Edits to a minibinder against a bacterial cupin protein

The target is a bacterial protein of the quercetin dioxygenase-like cupin family, and the chain studied may be a single domain of it. The site considered here combines short stretches of strand with nearby loops.

Target sequence: MPDLATALARTHTHETEKTDWGRLVWMVSGKLGNSTTMTLGRCYIEPGMENPRHYHPNCDEILHVLQGTIDHSFDDETVRMNAGDTISIPQGVFHNARNVGTDVAIFVISFSTPDRQVIGEN

Starting minibinder, 67 residues: SPRIARLPTLLQYKDEDGEPRELPVEFIYDANKDKLYWKYTVTPPKEASKKLKEVHEEVKNLLKGLF

Predicted structure:
Amino acid sequence: MPDLATALARTHTHETEKTDWGRLVWMVSGKLGNSTTMTLGRCYIEPGMENPRHYHPNCDEILHVLQGTIDHSFDDETVRMNAGDTISIPQGVFHNARNVGTDVAIFVISFSTPDRQVIGEN
Amino acid sequence: SPRIARLPTLLQYKDEDGEPRELPVEFIYDANKDKLYWKYTVTPPKEASKKLKEVHEEVKNLLKGLF
Repeated sequence: MPDLATALARTHTHETEKTDWGRLVWMVSGKLGNSTTMTLGRCYIEPGMENPRHYHPNCDEILHVLQGTIDHSFDDETVRMNAGDTISIPQGVFHNARNVGTDVAIFVISFSTPDRQVIGEN
Repeated sequence: SPRIARLPTLLQYKDEDGEPRELPVEFIYDANKDKLYWKYTVTPPKEASKKLKEVHEEVKNLLKGLF
């Protein structure tokens, strides 16, 4: 039977990865023990900063902007996204987000794997 | 099919305080594109990212030599 105590991820159980451009906050993943099929996190990018371009070799990604404005790359193209916008990023597509606003950009990220892998460029 | 060489390694770097650290990475060279990539599961901290950039051409040339 599913166990509610394992299924519920309260804020104190989240795992934060601090970076020089912001942070990643993991809420659901295989590593956290609360999913065998998917990963869910939040990404914070400071004004004027960006995460490195990368792709995921083992999953698709959905990214939904909660706050701010980003320029999101998608292979050789770039699109501006505002709060409320959503992008579906297929496995193998290079992407990143640049915060072009004056406040922290916040977006939800989900992955079709419990164990997200990353292939970086530069 | 693309021609690919892979090198799993523990990237040696010094953190902000000068302490030795390791980051598991796999370098991936794509001979068709003549490009080097790296694979990770934990986002590289700033000093590890700097080290990745420092070793980029050396690792690329090493793996390129396999083709």

The site includes target residues E17 to D20, L24, K31, F94 and the C-terminal segment from R116 to N122. All complexes are computed models, and the binding outcomes drawn from them are predictions rather than measurements. Each mutant carries edits to the binder and is compared with the reference, the best design so far. The first reference is the starting design, which has no reliable placement on the target.

For binding to the target, Y37→I/T43→H is predicted to be harmful. It removes an aromatic ring from the binder's third strand and puts a larger polar side chain in the following loop. Neither design docks convincingly, so contacts cannot explain the decline, and the edits are dropped.

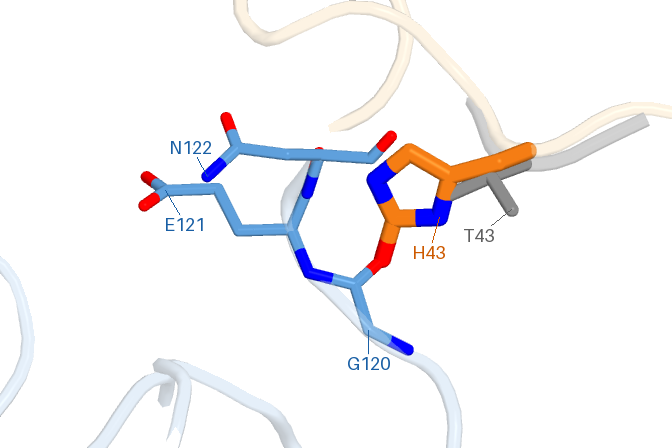
T43→H near target G120, E121 and N122, with the old binder laid onto the new pose and the old side chain gray, the new one orange and target residues blue. Dashes in these pictures mark polar contacts in a single prediction; some don't hold up in repeat predictions, and the text doesn't count them.

Relative to the reference, K39→T/T43→E seems to disfavor the modeled complex. Losing a lysine from the third strand and adding a glutamate to the loop makes the binder more negative, but with the pose still uncertain, the role of charge is unknown. The starting design remains the reference.

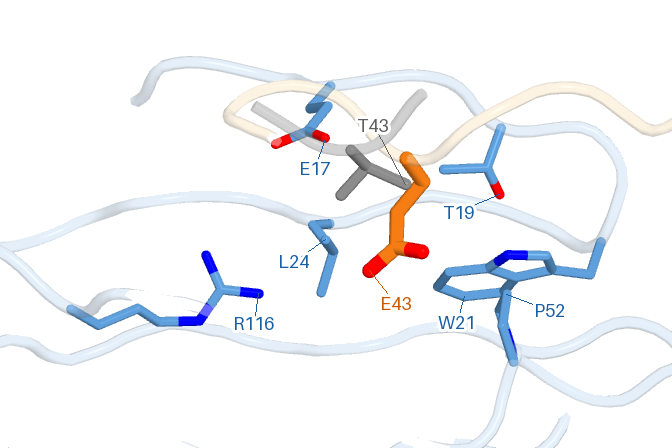
T43→E with target E17, T19, W21, L24, P52 and R116.

The Y40→M mutant is classed as enhancing predicted affinity and becomes the reference. With a flexible side chain replacing the ring, the binder takes a defined pose in which M40, on its third strand, forms a backbone hydrogen bond with the backbone of target V118. Such bonds are typical of paired strands. Tyrosine has the same backbone groups, so the bond alone does not explain why methionine helps.

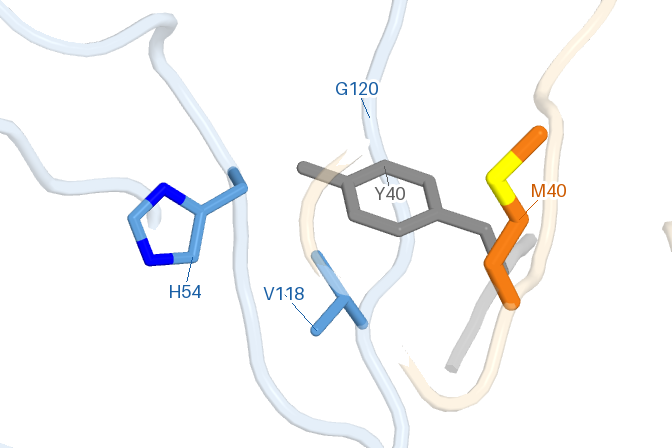
Y40→M with target H54, V118 and G120.

The L23→Y variant is predicted to bind worse and is set aside. Binder L23, on the second strand, has no persistent contact with the target, yet tyrosine here leaves the pose uncertain. An indirect effect on the binder's fold is possible.

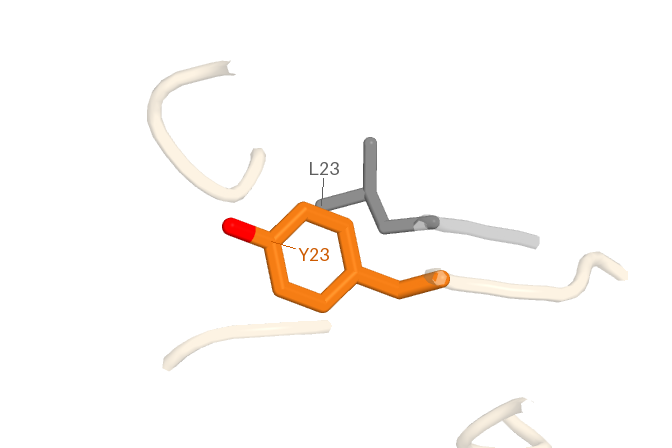
L23→Y, with no target residue close enough to be drawn.

For predicted binding, W38→Q/M40→Y/V42→N is highly beneficial, and all three edits are carried forward. On the third strand, W38 lies against target V118 and G120, whereas Q38 lies against N122 and keeps the backbone bond to G120. The restored Y40 retains the backbone bond to target V118 and also packs against it. In the loop, V42 rests on target E17, while N42 only grazes E17 and K31. Binder T43 meanwhile trades its hydrogen bond to target R116 for hydrogen bonding and packing with E17.

Y40 may take over the covering of hydrophobic V118 from W38 while the loop settles differently, although no edit can be credited alone. The return of tyrosine suggests that a side chain's value depends on its neighbors.

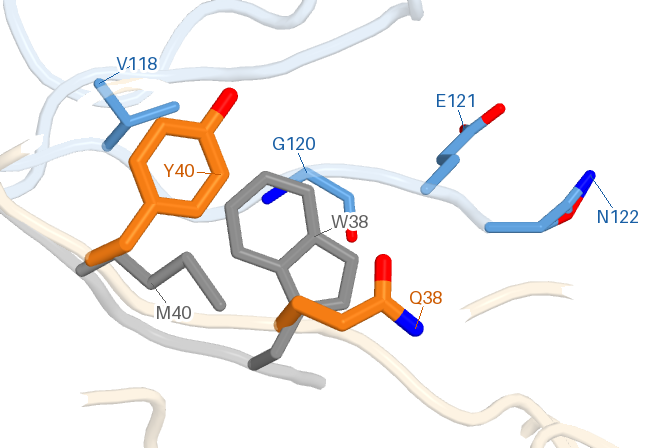
W38→Q and M40→Y with target V118, G120, E121 and N122.

Compared with this reference, P45→S/S49→T appears to strongly disfavor complex formation in the models and is rejected. Binder position 45, in the loop, skims target K18 before and after, and position 49, in the helix, likewise skims D20. These faint, unchanged contacts do not account for so large a loss.

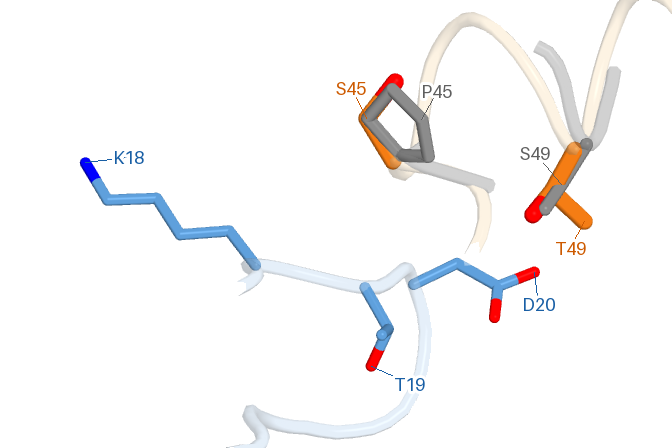
P45→S and S49→T with target K18, T19 and D20.

The Y40→P/N42→R mutant is classed as sharply reducing predicted affinity and is discarded. The binder no longer has a dependable pose. Proline lacks an amide hydrogen and fits poorly in strands, so it plausibly disrupts the pairing of position 40 with target V118. The long, charged arginine, replacing an asparagine that lightly meets target E17 and K31, may also contribute.

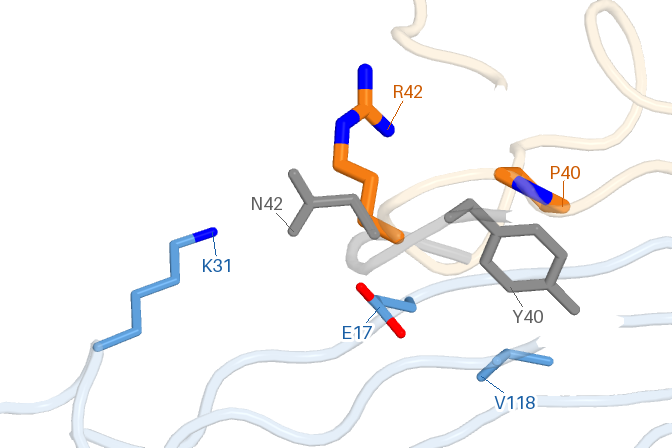
Y40→P and N42→R with target E17, K31 and V118, the variant laid onto the earlier design's pose.

The Y37→W/S49→L variant is expected to bind far worse, and the reference stands. Binder Y37 nestles against target F94, I119, G120 and E121, while S49 only brushes D20, and the mutant cannot be placed with confidence. Tryptophan may be too large for the tyrosine's niche, or leucine may sit poorly beside an acidic residue, but the paired edits do not separate these possibilities.

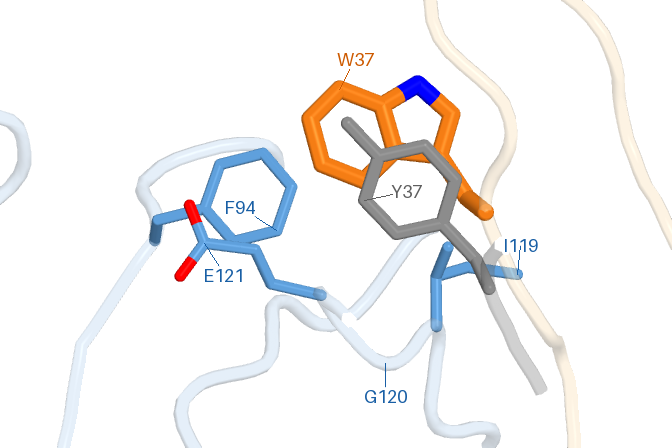
Y37→W with target F94, I119, G120 and E121.

For modeled binding, P45→S alone is harmful and is not kept. Serine, like proline, makes only marginal contact with target K18. Because proline restricts backbone motion, a reasonable inference is that it helps hold the binder's loop in shape between strand and helix.

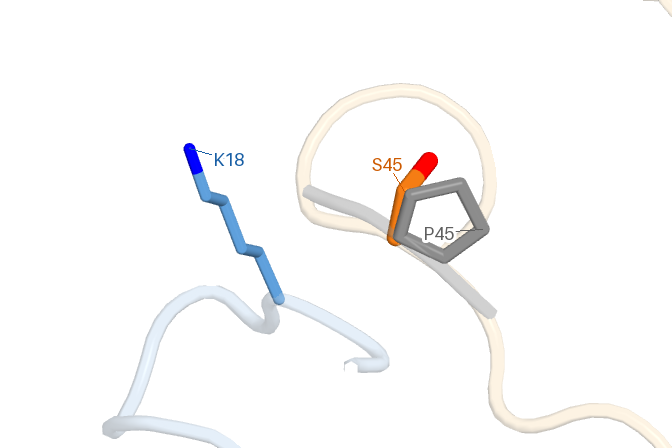
P45→S with target K18.

Relative to the reference, S49→T alone seems to leave predicted complex formation about the same, so serine stays. Threonine keeps the hydroxyl, adds a methyl group and makes the same glancing contact with target D20. The single edits point to P45→S as the main liability in the earlier pair, although neither reproduces the full loss.

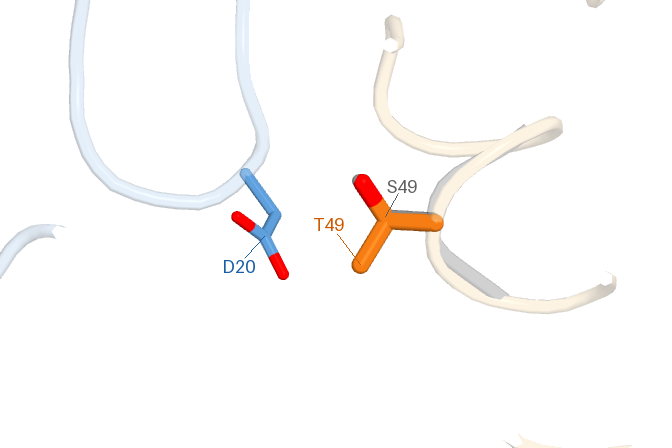
S49→T with target D20.

The K46→A/G65→S mutant is computed to be affinity-enhancing and becomes the new reference. Both positions lie in the binder's helix. Residue 46 sits against target D20 as either lysine or alanine, and residue 65 makes no lasting target contact in either form, so the contacts leave the gain unexplained. Alanine favors helices and serine is less flexible than glycine, so either edit might steady the binder.

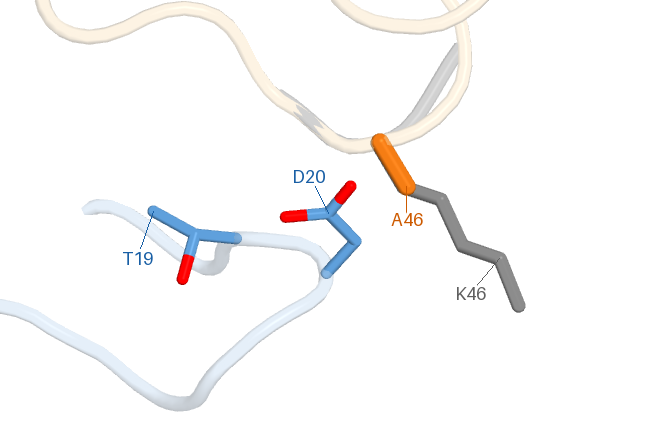
K46→A with target T19 and D20.

On this new background, the S49→T variant is predicted to bind no differently and is not adopted. Either side chain only just reaches target D20, which suggests that this peripheral position accepts both small hydroxyl-bearing residues.

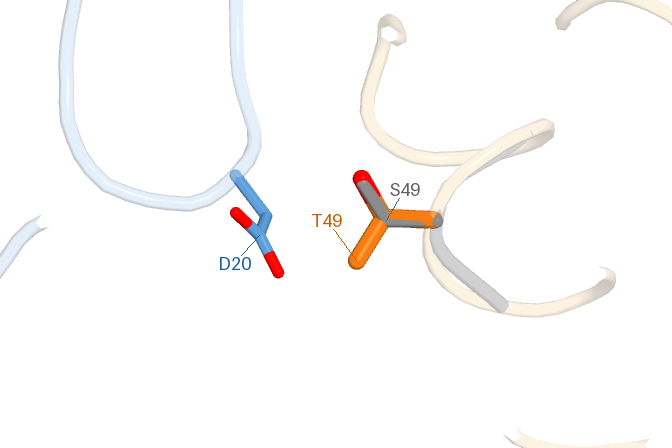
S49→T beside target D20.

For binding to the target, Y37→N is predicted to be very harmful, and tyrosine is retained. Asparagine still meets target G120 but gives up the packing with F94, I119 and E121. It adds a hydrogen bond to the backbone of target N122, and binder K39 gains one to Q117. These polar contacts apparently cannot replace a broad aromatic ring lying against hydrophobic side chains.

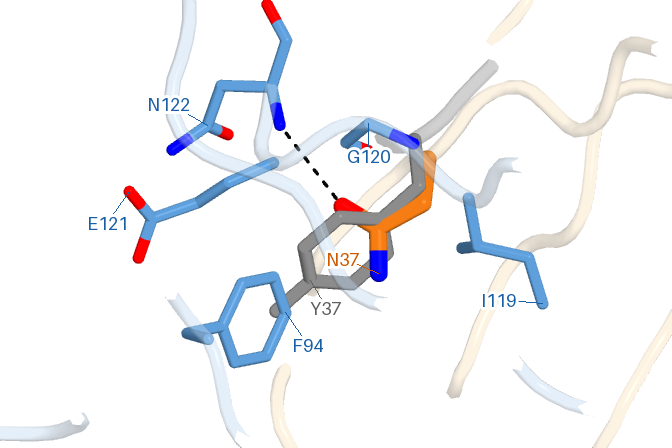
Y37→N with target F94, I119, G120, E121 and N122.

Against the reference, Y40→V/T43→I seems to greatly disfavor the modeled complex and is dropped. In the reference, binder T43 hydrogen-bonds to target E17 through both backbone and side chain and packs with E17 and L24, while Y40 pairs with and covers V118. The mutant has no well-defined pose. Isoleucine lacks threonine's hydroxyl, and valine, although suited to strands, offers less surface than tyrosine, so either or both could be responsible.

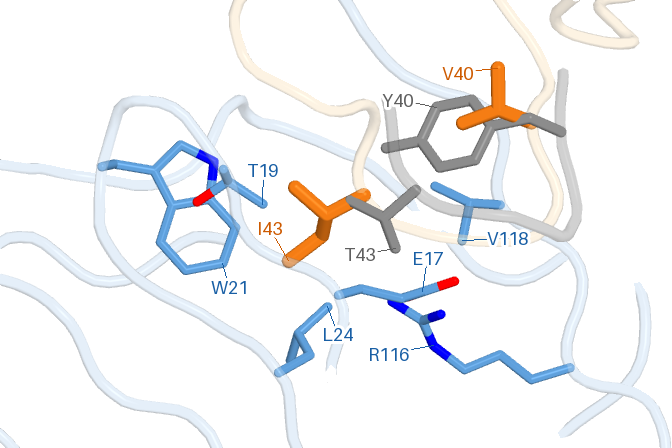
T43→I and Y40→V with target E17, T19, W21, L24, R116 and V118, the variant laid onto the earlier design's pose.

The K39→W mutant is classed as strongly affinity-reducing in the predictions and is rejected. Like lysine, tryptophan on the third strand lies along target Q117 and I119, and it adds a hydrogen bond to Q117. However, binder I28, on the second strand, loses its contact with I119. The bulky ring may prevent a close fit that the slender lysine allows.

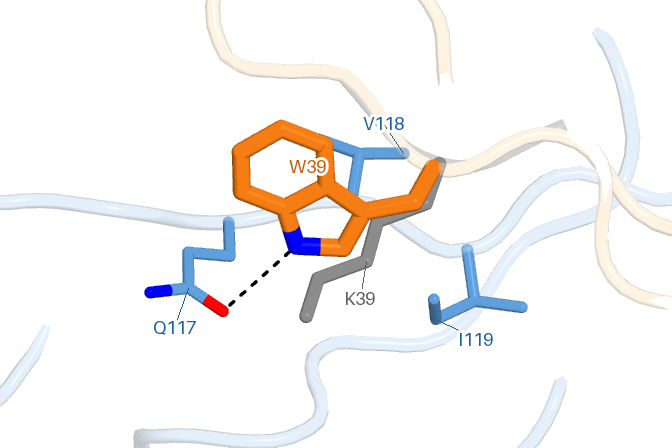
K39→W with target Q117, V118 and I119.

The I28→W/L52→I/H56→L variant is modeled as binding far worse, leaving the reference unchanged. W28 still rests on target I119. In the binder's helix, position 52 loses its faint contact with target N122, and L56 stays against N122 without histidine's hydrogen bond. Elsewhere in the binder, Q38 and the backbone of L36 gain hydrogen bonds to N122, while T43 stops packing against E17. Crowding at position 28 or the lost histidine bond could be shifting the interface, but neither effect is isolated.

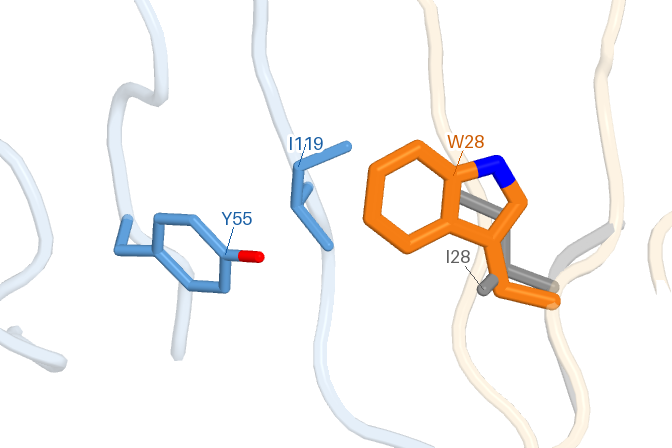
I28→W with target Y55 and I119.

The best design overall is the reference established by K46→A/G65→S, which differs from the start by W38→Q/V42→N/K46→A/G65→S. It is predicted to bind far better than the starting design, and its interface is modeled with confidence.

Final sequence: SPRIARLPTLLQYKDEDGEPRELPVEFIYDANKDKLYQKYTNTPPAEASKKLKEVHEEVKNLLKSLF

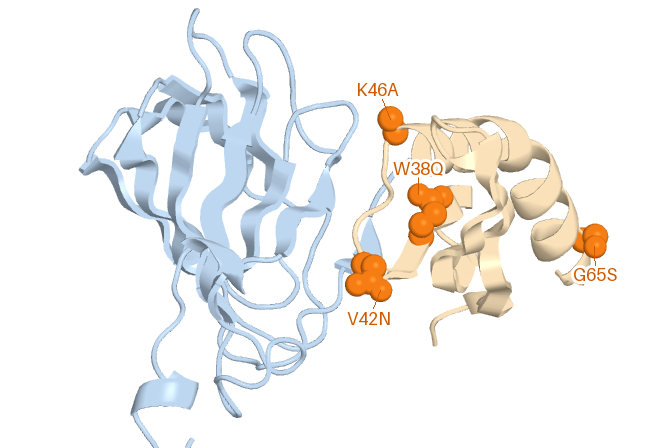
The whole final complex, with the target pale blue, the binder pale orange and side chains that differ from the start as orange spheres.

For this target, the predictions favor a binder strand that pairs with the C-terminal strand, through backbone bonds from binder Q38 to target G120 and from Y40 to V118. Along that binder strand, they favor tyrosine at 37 against target F94 and I119, a slender lysine at 39 along Q117 and I119, and, in the company of Q38 and N42, tyrosine at 40 over V118. Binder I28 adds aliphatic packing on I119. Around this core, the favored design offers polar partners: the T43 hydroxyl for target E17, positively charged K53 for a salt bridge with D20, and H56 for a hydrogen bond with N122. It keeps proline at 45, has a small alanine at 46 against D20, introduced together with S65, and tolerates serine or threonine at 49.

The predictions argue against a small polar residue such as asparagine at 37, tryptophan at 39, serine at 45 and tyrosine at 23. Proline or valine at 40, loss of threonine at 43, leucine at 56 and tryptophan at 28 or 37 are also suspect, though each is tested only alongside other edits. Added hydrogen bonds do not improve predicted binding in the mutants that give up packing on target F94, I119 or E17 without replacing it.